# Fitting a small helical binder to the mixed surface of FliS

The binding site on the flagellar protein FliS from Planctomycetota poses a problem of mixed chemistry. Aromatic and aliphatic side chains, which tend to pack away from water, lie beside acids and bases, which need water or a polar partner. A binder has to accommodate both on one continuous surface.

Target sequence: MVGTKKVGHAYLEQGIMTLNPLQLLIKAYDAGITACNRKDEEKASIVLAELIDSLNFDQAEISNSLFRLYEFCMREIKNGRFDAALKIFKELRGAWLQVQDAA

The starting design was a 71-residue minibinder with four helices: LSALDALGLDAPGVRRVVERFPPSTPEYLFSYPRRRRDRLSPEWIRGYERALAREEGPEVAEAFVRSLEAA

Modelled complex:
């Protein structure tokens, strides 16, 4: 039986190979926003798992803080509270765009 | 190259976002890595163990490792 893993792989493979790391992160947040607007728990969970799996905790406190925030979003979507995750995705997207523009 | 390599940049805007939202409760420190133990890289697991040791103490990091063995 085909599982849900295939959807997440195809999604990232189409976008990742041609973008710099910040552009990839922003695209992931856009996917999360779209999934939350659709109340699509499965897609929102895939996006969050990929964000979490990509964390490097050797980059100190910001990575740990992001993990806690992503994990909080995961719990919120599993409880049907997509608005909380949506707000966080939008706020993070905006903050990372400012980093991209300043760099 | 992972998006986290960009975290070496000055990112006060991201820090401000993180600080505005409630932190995860301690009871969920192990739940995600337990559910995903077969998919997470050894590097992710070891990195998180070090983060737990630093922020929560070595006994919490040891409990984390044991929780992966028991699950």
């Amino acid at each position: 039986m085909v599982g849900t893993k295939k959807v997440g792989h195809a999604y990232l493979e189409q976008g990742i190979m041609t973008l710099n790391p910040l552009q990839l992160l922003i695209k992931a947040y856009d996917a999360g926003i779209t999934a939350c607007n659709r109340k699509d728990e499965e897609k929102a969970s895939i996006v969050l798992a990929e964000l979490i799996d990509s964390l490097n905790f050797d980059q100190a406190e910001i990575s740990n803080s992001l993990f806690r925030l992503y994990e909080f979003c995961m719990r919120e979507i599993k409880n049907g509270r997509f608005d909380a995750a949506l707000k966080i995705f939008k706020e993070l997207r905006g903050a990372w765009l400012q980093v991209q523009d300043a760099a | 190259l992972s998006a986290l390599d960009a975290l070496g940049l000055d990112a006060p805007g991201v820090r401000r976002v993180v600080e505005r939202f409630p932190p995860s409760t301690p009871e969920y420190l192990f739940s995600y890595p337990r559910r995903r133990r077969d998919r997470l890289s050894p590097e992710w697991i070891r990195g998180y163990e070090r983060a737990l040791a630093r922020e929560e103490g070595p006994e919490v990091a040891e409990a984390f490792v044991r929780s992966l063995e028991a699950a």

All structures here were modeled, and the effects on binding are estimates that no experiment has checked. Each trial changed one or two binder residues and was compared with the baseline, the best design up to that point.

## Binder helix 2 and the aromatic contacts

Trial 1 made the changes Y32->I + E55->S. Binder Y32 had rested against target I52, F67 and E71, while binder E55 had hydrogen-bonded to target N64. The pair was predicted to destabilize the complex severely, and the model could no longer place the binder reliably. Both replacements had shorter reach, so lost ring packing, a lost hydrogen bond or both may have been responsible.

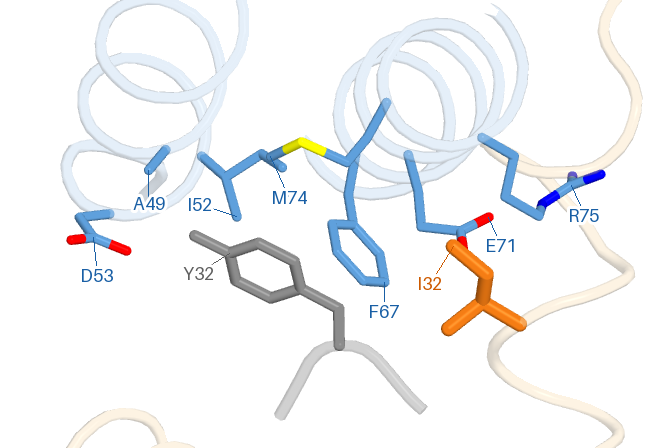
Y32->I overlaid on the baseline pose near target I52, F67 and E71, with the old side chain gray, the new one orange and target residues blue. Throughout, dashed lines are the polar contacts of just the one model drawn; only those that persist from model to model count as bonds in the text.

Trial 2 combined L9->H + F21->Y. Binder L9 had touched target V99, and binder F21 had lain against target L69, K87, I88 and E91. This variant was predicted to bind more tightly and became the baseline. Y21 kept the packing on L69, I88 and E91 and added a hydrogen bond to E91, while H9 found no lasting partner. Elsewhere, binder V18 reached target L66, and binder S24 lost its hydrogen bond to target E71. Tyrosine plausibly suited a hydrophobic patch edged by an acid, although neither change was tested alone.

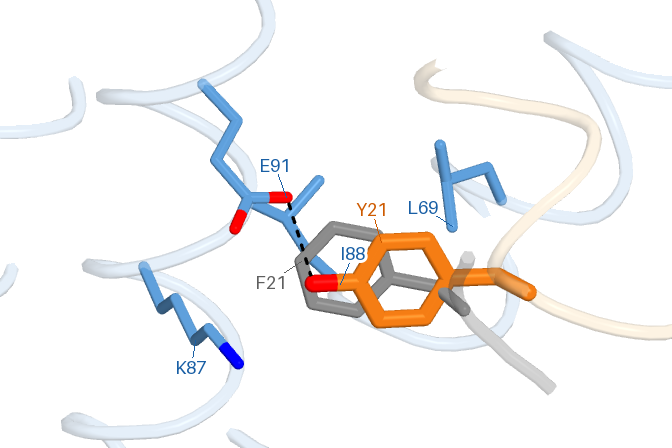
F21->Y beside target L69, K87, I88 and E91.

In trial 3, the changes were R15->V + Y32->P. Binder R15 had only grazed target I62, whereas Y32 now contacted target I52, F67 and M74. The result was computed to be strongly unfavorable, with no dependable binding arrangement. Proline removes the ring and lacks the backbone NH that a helix uses for hydrogen bonding, making it a likely cause, though V15 could have contributed.

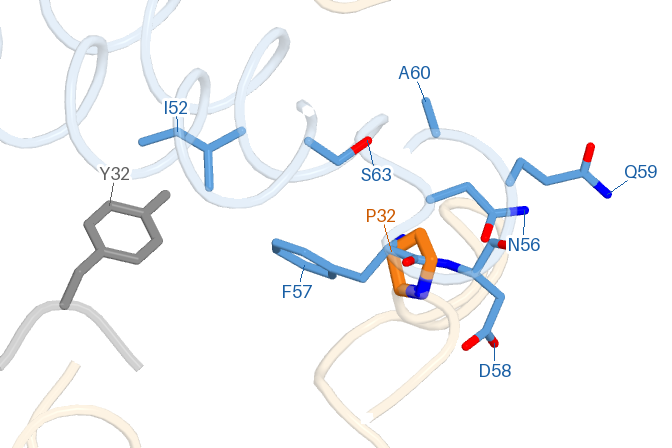
Y32->P superimposed on the baseline pose, with target I52, F57 and D58 among the residues drawn.

Trial 4 tested R16->I, at a binder position with no persistent contact with FliS. The model predicted weaker binding. I16 made no lasting contact either, so the contacts did not explain the result. A hydrophobic, beta-branched residue may have been less suited than arginine to this spot on the helix.

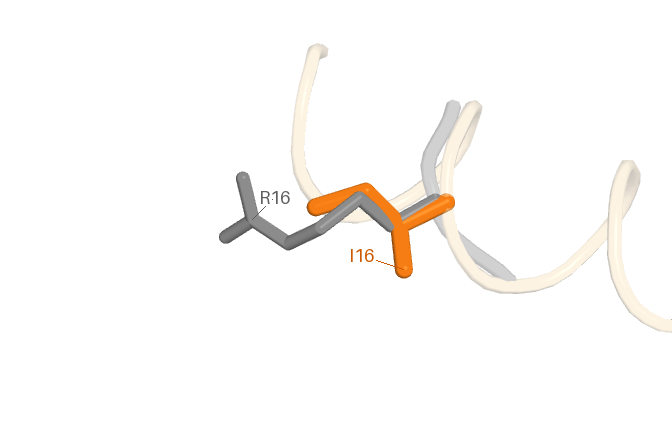
R16->I, with no target residue close enough to be drawn.

Trial 5 introduced R20->K, replacing an arginine that formed a salt bridge with target E91. Predicted binding was essentially unchanged, and the baseline stayed. K20 formed the same bridge, suggesting that either long, positively charged side chain could serve.

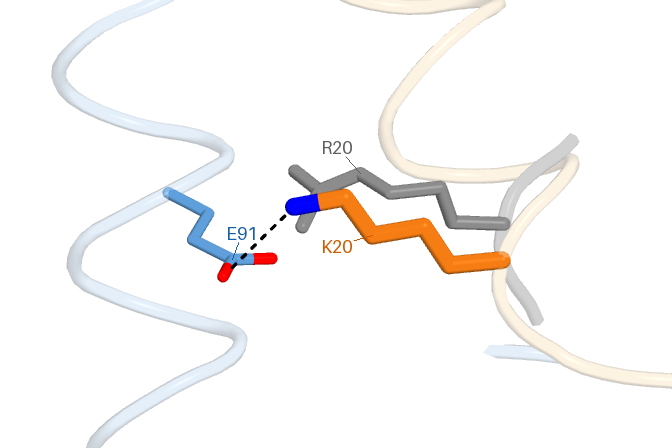
R20->K next to target E91.

## The binder's first helices and the loop near target D53

Trial 6 paired H9->Y + R15->N. Binder H9 had lacked a steady partner, and R15 had brushed target I62. Together the changes were computed to be unfavorable. Y9 only skimmed target Q59, A60 and I62, N15 stayed in marginal contact with I62, and binder V18 lost its packing on target L66. The larger ring apparently gained little, but the cost could not be assigned to either change.

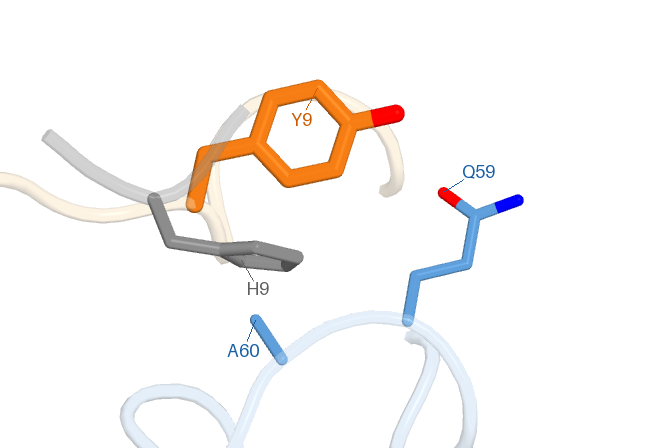
H9->Y near target Q59 and A60.

Trial 7 made the change L40->F in a binder loop, where leucine had leaned on target D53. A large destabilization of the complex was predicted. F40 packed on target I52 as well as D53, and binder P33 gained packing on target F67. However, binder R36 lost its salt bridge to D53, and V18 left target L66. The bulky ring may have disturbed the charge pair, at a cost that the extra packing could not repay.

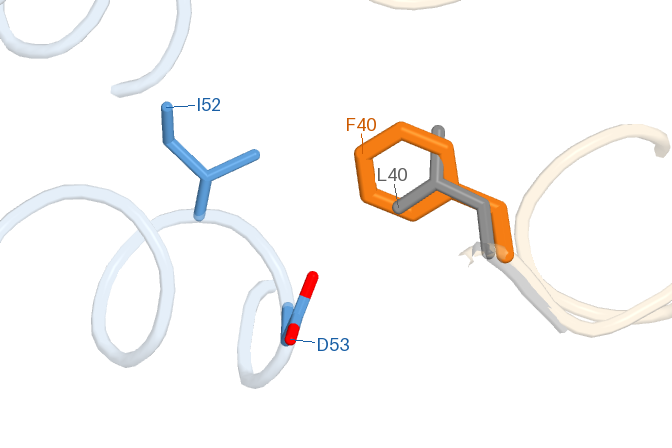
L40->F beside target I52 and D53.

Trial 8 turned to S2->G, where the serine had made glancing contact with target S54. This design was predicted to bind more weakly. G2 had no regular contact, although binder L1 settled against target L25. Since so little contact was lost, glycine's flexibility may have mattered more, perhaps by loosening the start of helix 1.

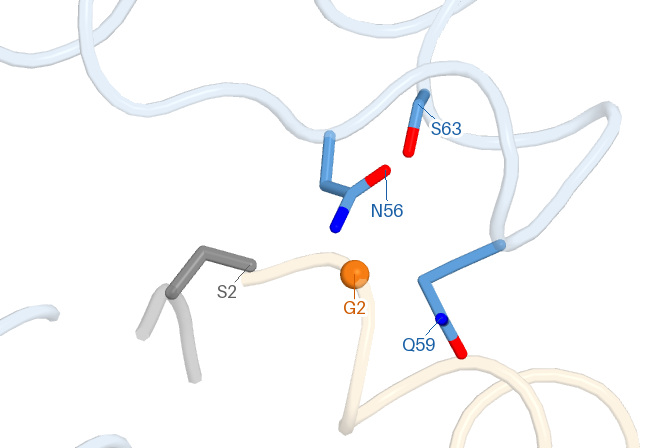
S2->G, with the old binder laid onto the new pose near target N56, Q59 and S63.

Trial 9 combined A3->I + V14->M. Binder A3 had sat against target L22 and L25, and binder V14 against target I62, A95 and W96. The computed effect was unfavorable. I3 traded its partners for target P21, while M14 kept valine's contacts and added target L92. One or both larger side chains may have fitted poorly, so reaching another hydrophobic residue did not guarantee a gain.

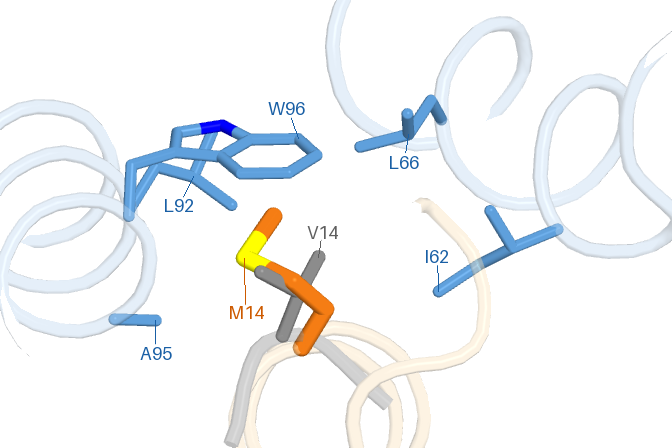
V14->M among target I62, L66, L92, A95 and W96.

## Binder helix 3, facing target F67 and D53

Trial 10 tested P33->L, at a proline that had just reached target F67. The change was predicted to stabilize the complex, and it was carried into the baseline. L33 packed against F67, and binder S24 gained packing on target R68 and hydrogen bonds to the R68 backbone and target E71. Binder V18 and L40 lost their contacts with target L66 and D53, respectively. Leucine probably covered the aromatic ring better, and removing proline may also have steadied helix 3.

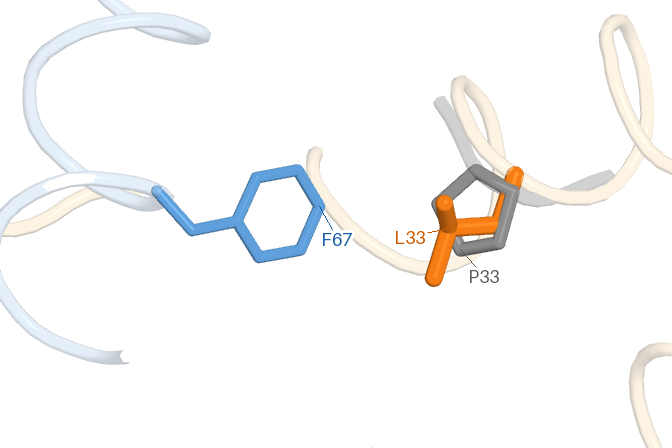
P33->L next to target F67.

In trial 11, L29->F replaced a leucine nestled against target F67, R68 and E71. Binding was predicted to be far weaker, and no well-defined complex emerged. Phenylalanine is also hydrophobic, so the likely problem was shape: its broad, rigid ring may not have fitted the space that leucine occupied.

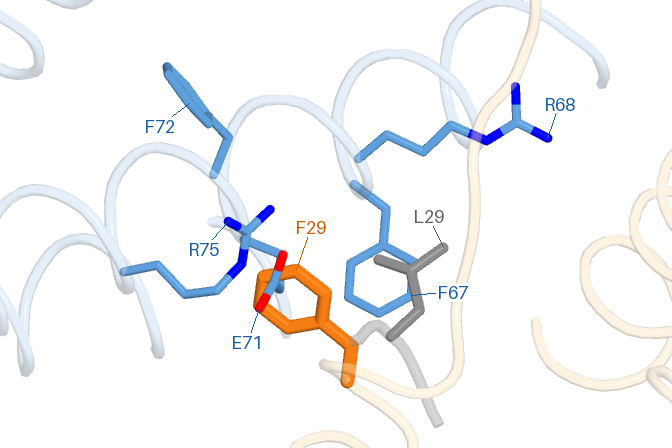
L29->F overlaid on the baseline pose beside target F67, R68, E71, F72 and R75.

Trial 12 made the change R36->Q, at the arginine paired with target D53. This was computed to be highly unfavorable, leaving the binder's placement uncertain. Glutamine can form hydrogen bonds but is shorter and uncharged. Together with trial 7, this single change suggested that the salt bridge helped anchor the binder.

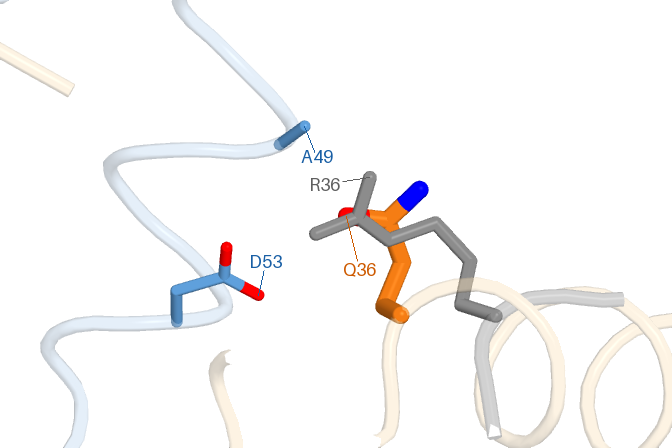
R36->Q superimposed on the baseline pose near target A49 and D53.

## Around target W96, E91 and R68

Trial 13 introduced L7->F, where leucine had been touching target V99. The predicted stability of the complex hardly moved, so L7 was retained. F7 contacted target L22 as well as V99, while binder A3 picked up target W96 and binder Y32 picked up target M74. This position seemed to have room for a ring, but the added contacts brought no clear benefit.

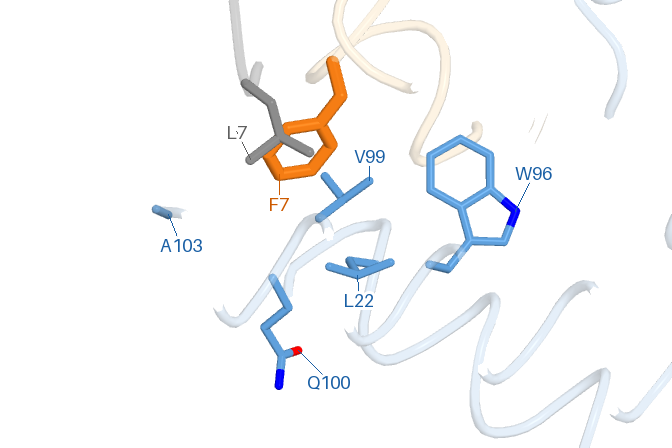
L7->F near target L22, W96 and V99.

Trial 14 joined R20->H + Y48->F. Binder R20 had formed its salt bridge with target E91, and binder Y48 had packed against target F57 and F67. The variant was predicted to bind more weakly. H20 had no stable contact, F48 kept both aromatic partners, and binder V18 gained target L69. Histidine, shorter and mostly neutral, probably could not stand in for arginine as lysine had, although losing the Y48 hydroxyl may also have mattered.

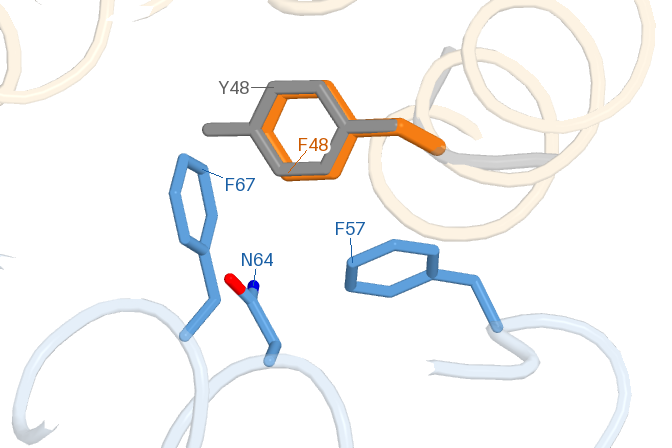
Y48->F beside target F57, N64 and F67.

Trial 15 tested P26->D, at a helix 3 proline that had made no consistent contact with the target. The change was computed to be favorable and joined the baseline. D26 formed a salt bridge with target R68. Binder S24 added hydrogen bonds from its own backbone to R68 and to the backbone of target F72, and binder L7 gained packing on target W96. The new acid likely complemented the arginine and may have helped organize the neighboring loop.

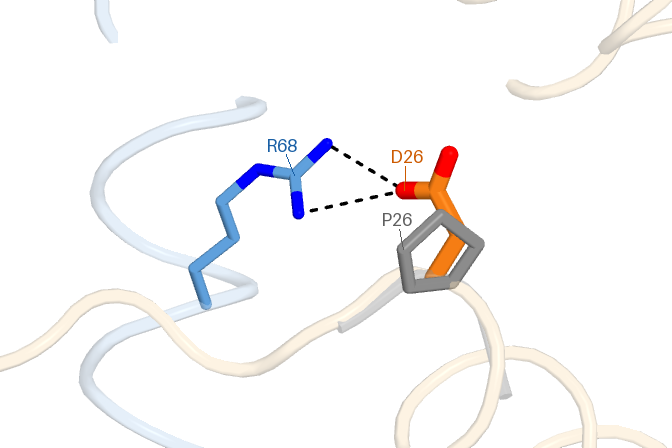
P26->D next to target R68.

Trial 16 combined R36->H + Y48->W, altering the binder's salt bridge to target D53 and its packing on target F57 and F67. The pair was predicted to destabilize the complex greatly, and no reliable pose was found. Losing arginine's charge and reach could have been enough, as trial 12 suggested, so the effect of the larger tryptophan remained unknown.

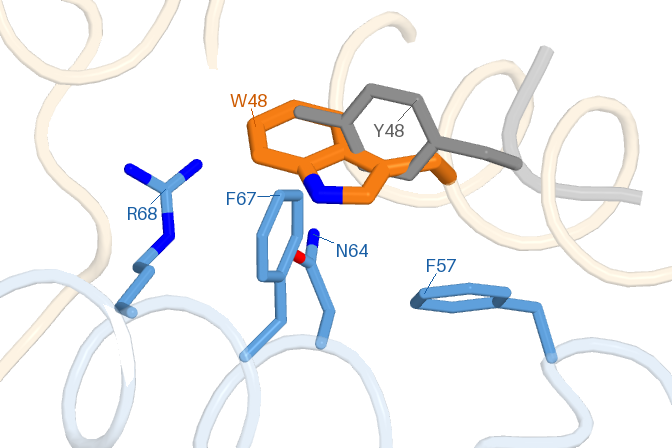
Y48->W overlaid on the baseline pose near target F57, N64, F67 and R68.

Trial 17 made the changes G8->E + R16->I, at two binder positions without steady target contacts. The computed effect was about neutral, and neither change was kept. E8 lay against target Q59, while I16 again had no partner. E8 may have offset the cost seen for I16 in trial 4, but the baseline had changed since then, leaving this uncertain.

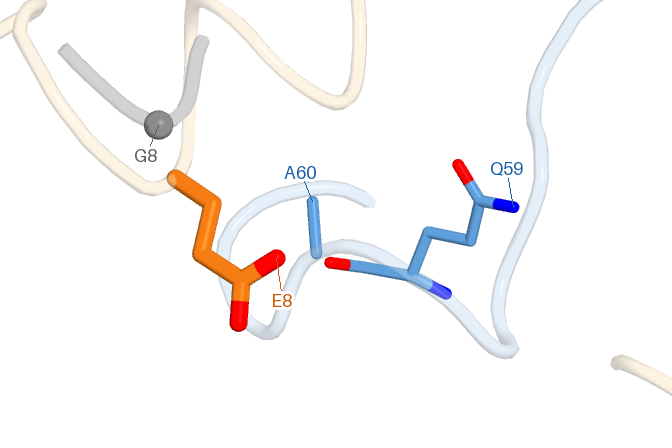
G8->E near target Q59 and A60.

## The complete interface

The best design overall came from trial 15 and carried L9->H + F21->Y + P26->D + P33->L. It was predicted to bind far more tightly than the starting design, with a confidently modeled interface.

Final sequence: LSALDALGHDAPGVRRVVERYPPSTDEYLFSYLRRRRDRLSPEWIRGYERALAREEGPEVAEAFVRSLEAA

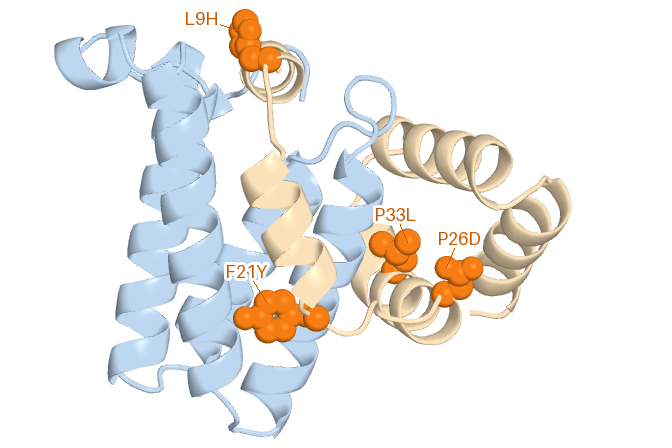
The whole final complex, with the target pale blue, the binder pale orange and side chains that differ from the start shown as orange spheres.

The predictions favor closely fitted hydrophobic packing around target I52, F57 and F67, supplied by binder L29, Y32, L33, W44 and Y48. Leucine was preferred to phenylalanine at position 29 and to proline at 33. Tyrosine is the safer choice at 32 and 48, although both were only replaced alongside other changes, and W44 was never varied. Binder L7, V14 and V17 covered a second patch around target L92, A95 and W96, where extra bulk at 7 or 14 showed no predicted advantage.

Around this packing, the predictions favor complementary polar groups: arginine at binder position 36 for target D53, aspartate at 26 for target R68, and arginine or lysine at 20 for target E91. Tyrosine at 21 probably helps by combining packing with a hydrogen bond to E91, while binder S24 supplied hydrogen bonds around target R68 and E71.

The predictions argue against short, neutral replacements for binder R36 and probably R20, aromatic rings at 29 or 40, glycine at 2, isoleucine alone at 16, and probably proline at 32. Overall, they favor side chains that fit the hydrophobic surface of FliS while leaving its charged residues paired.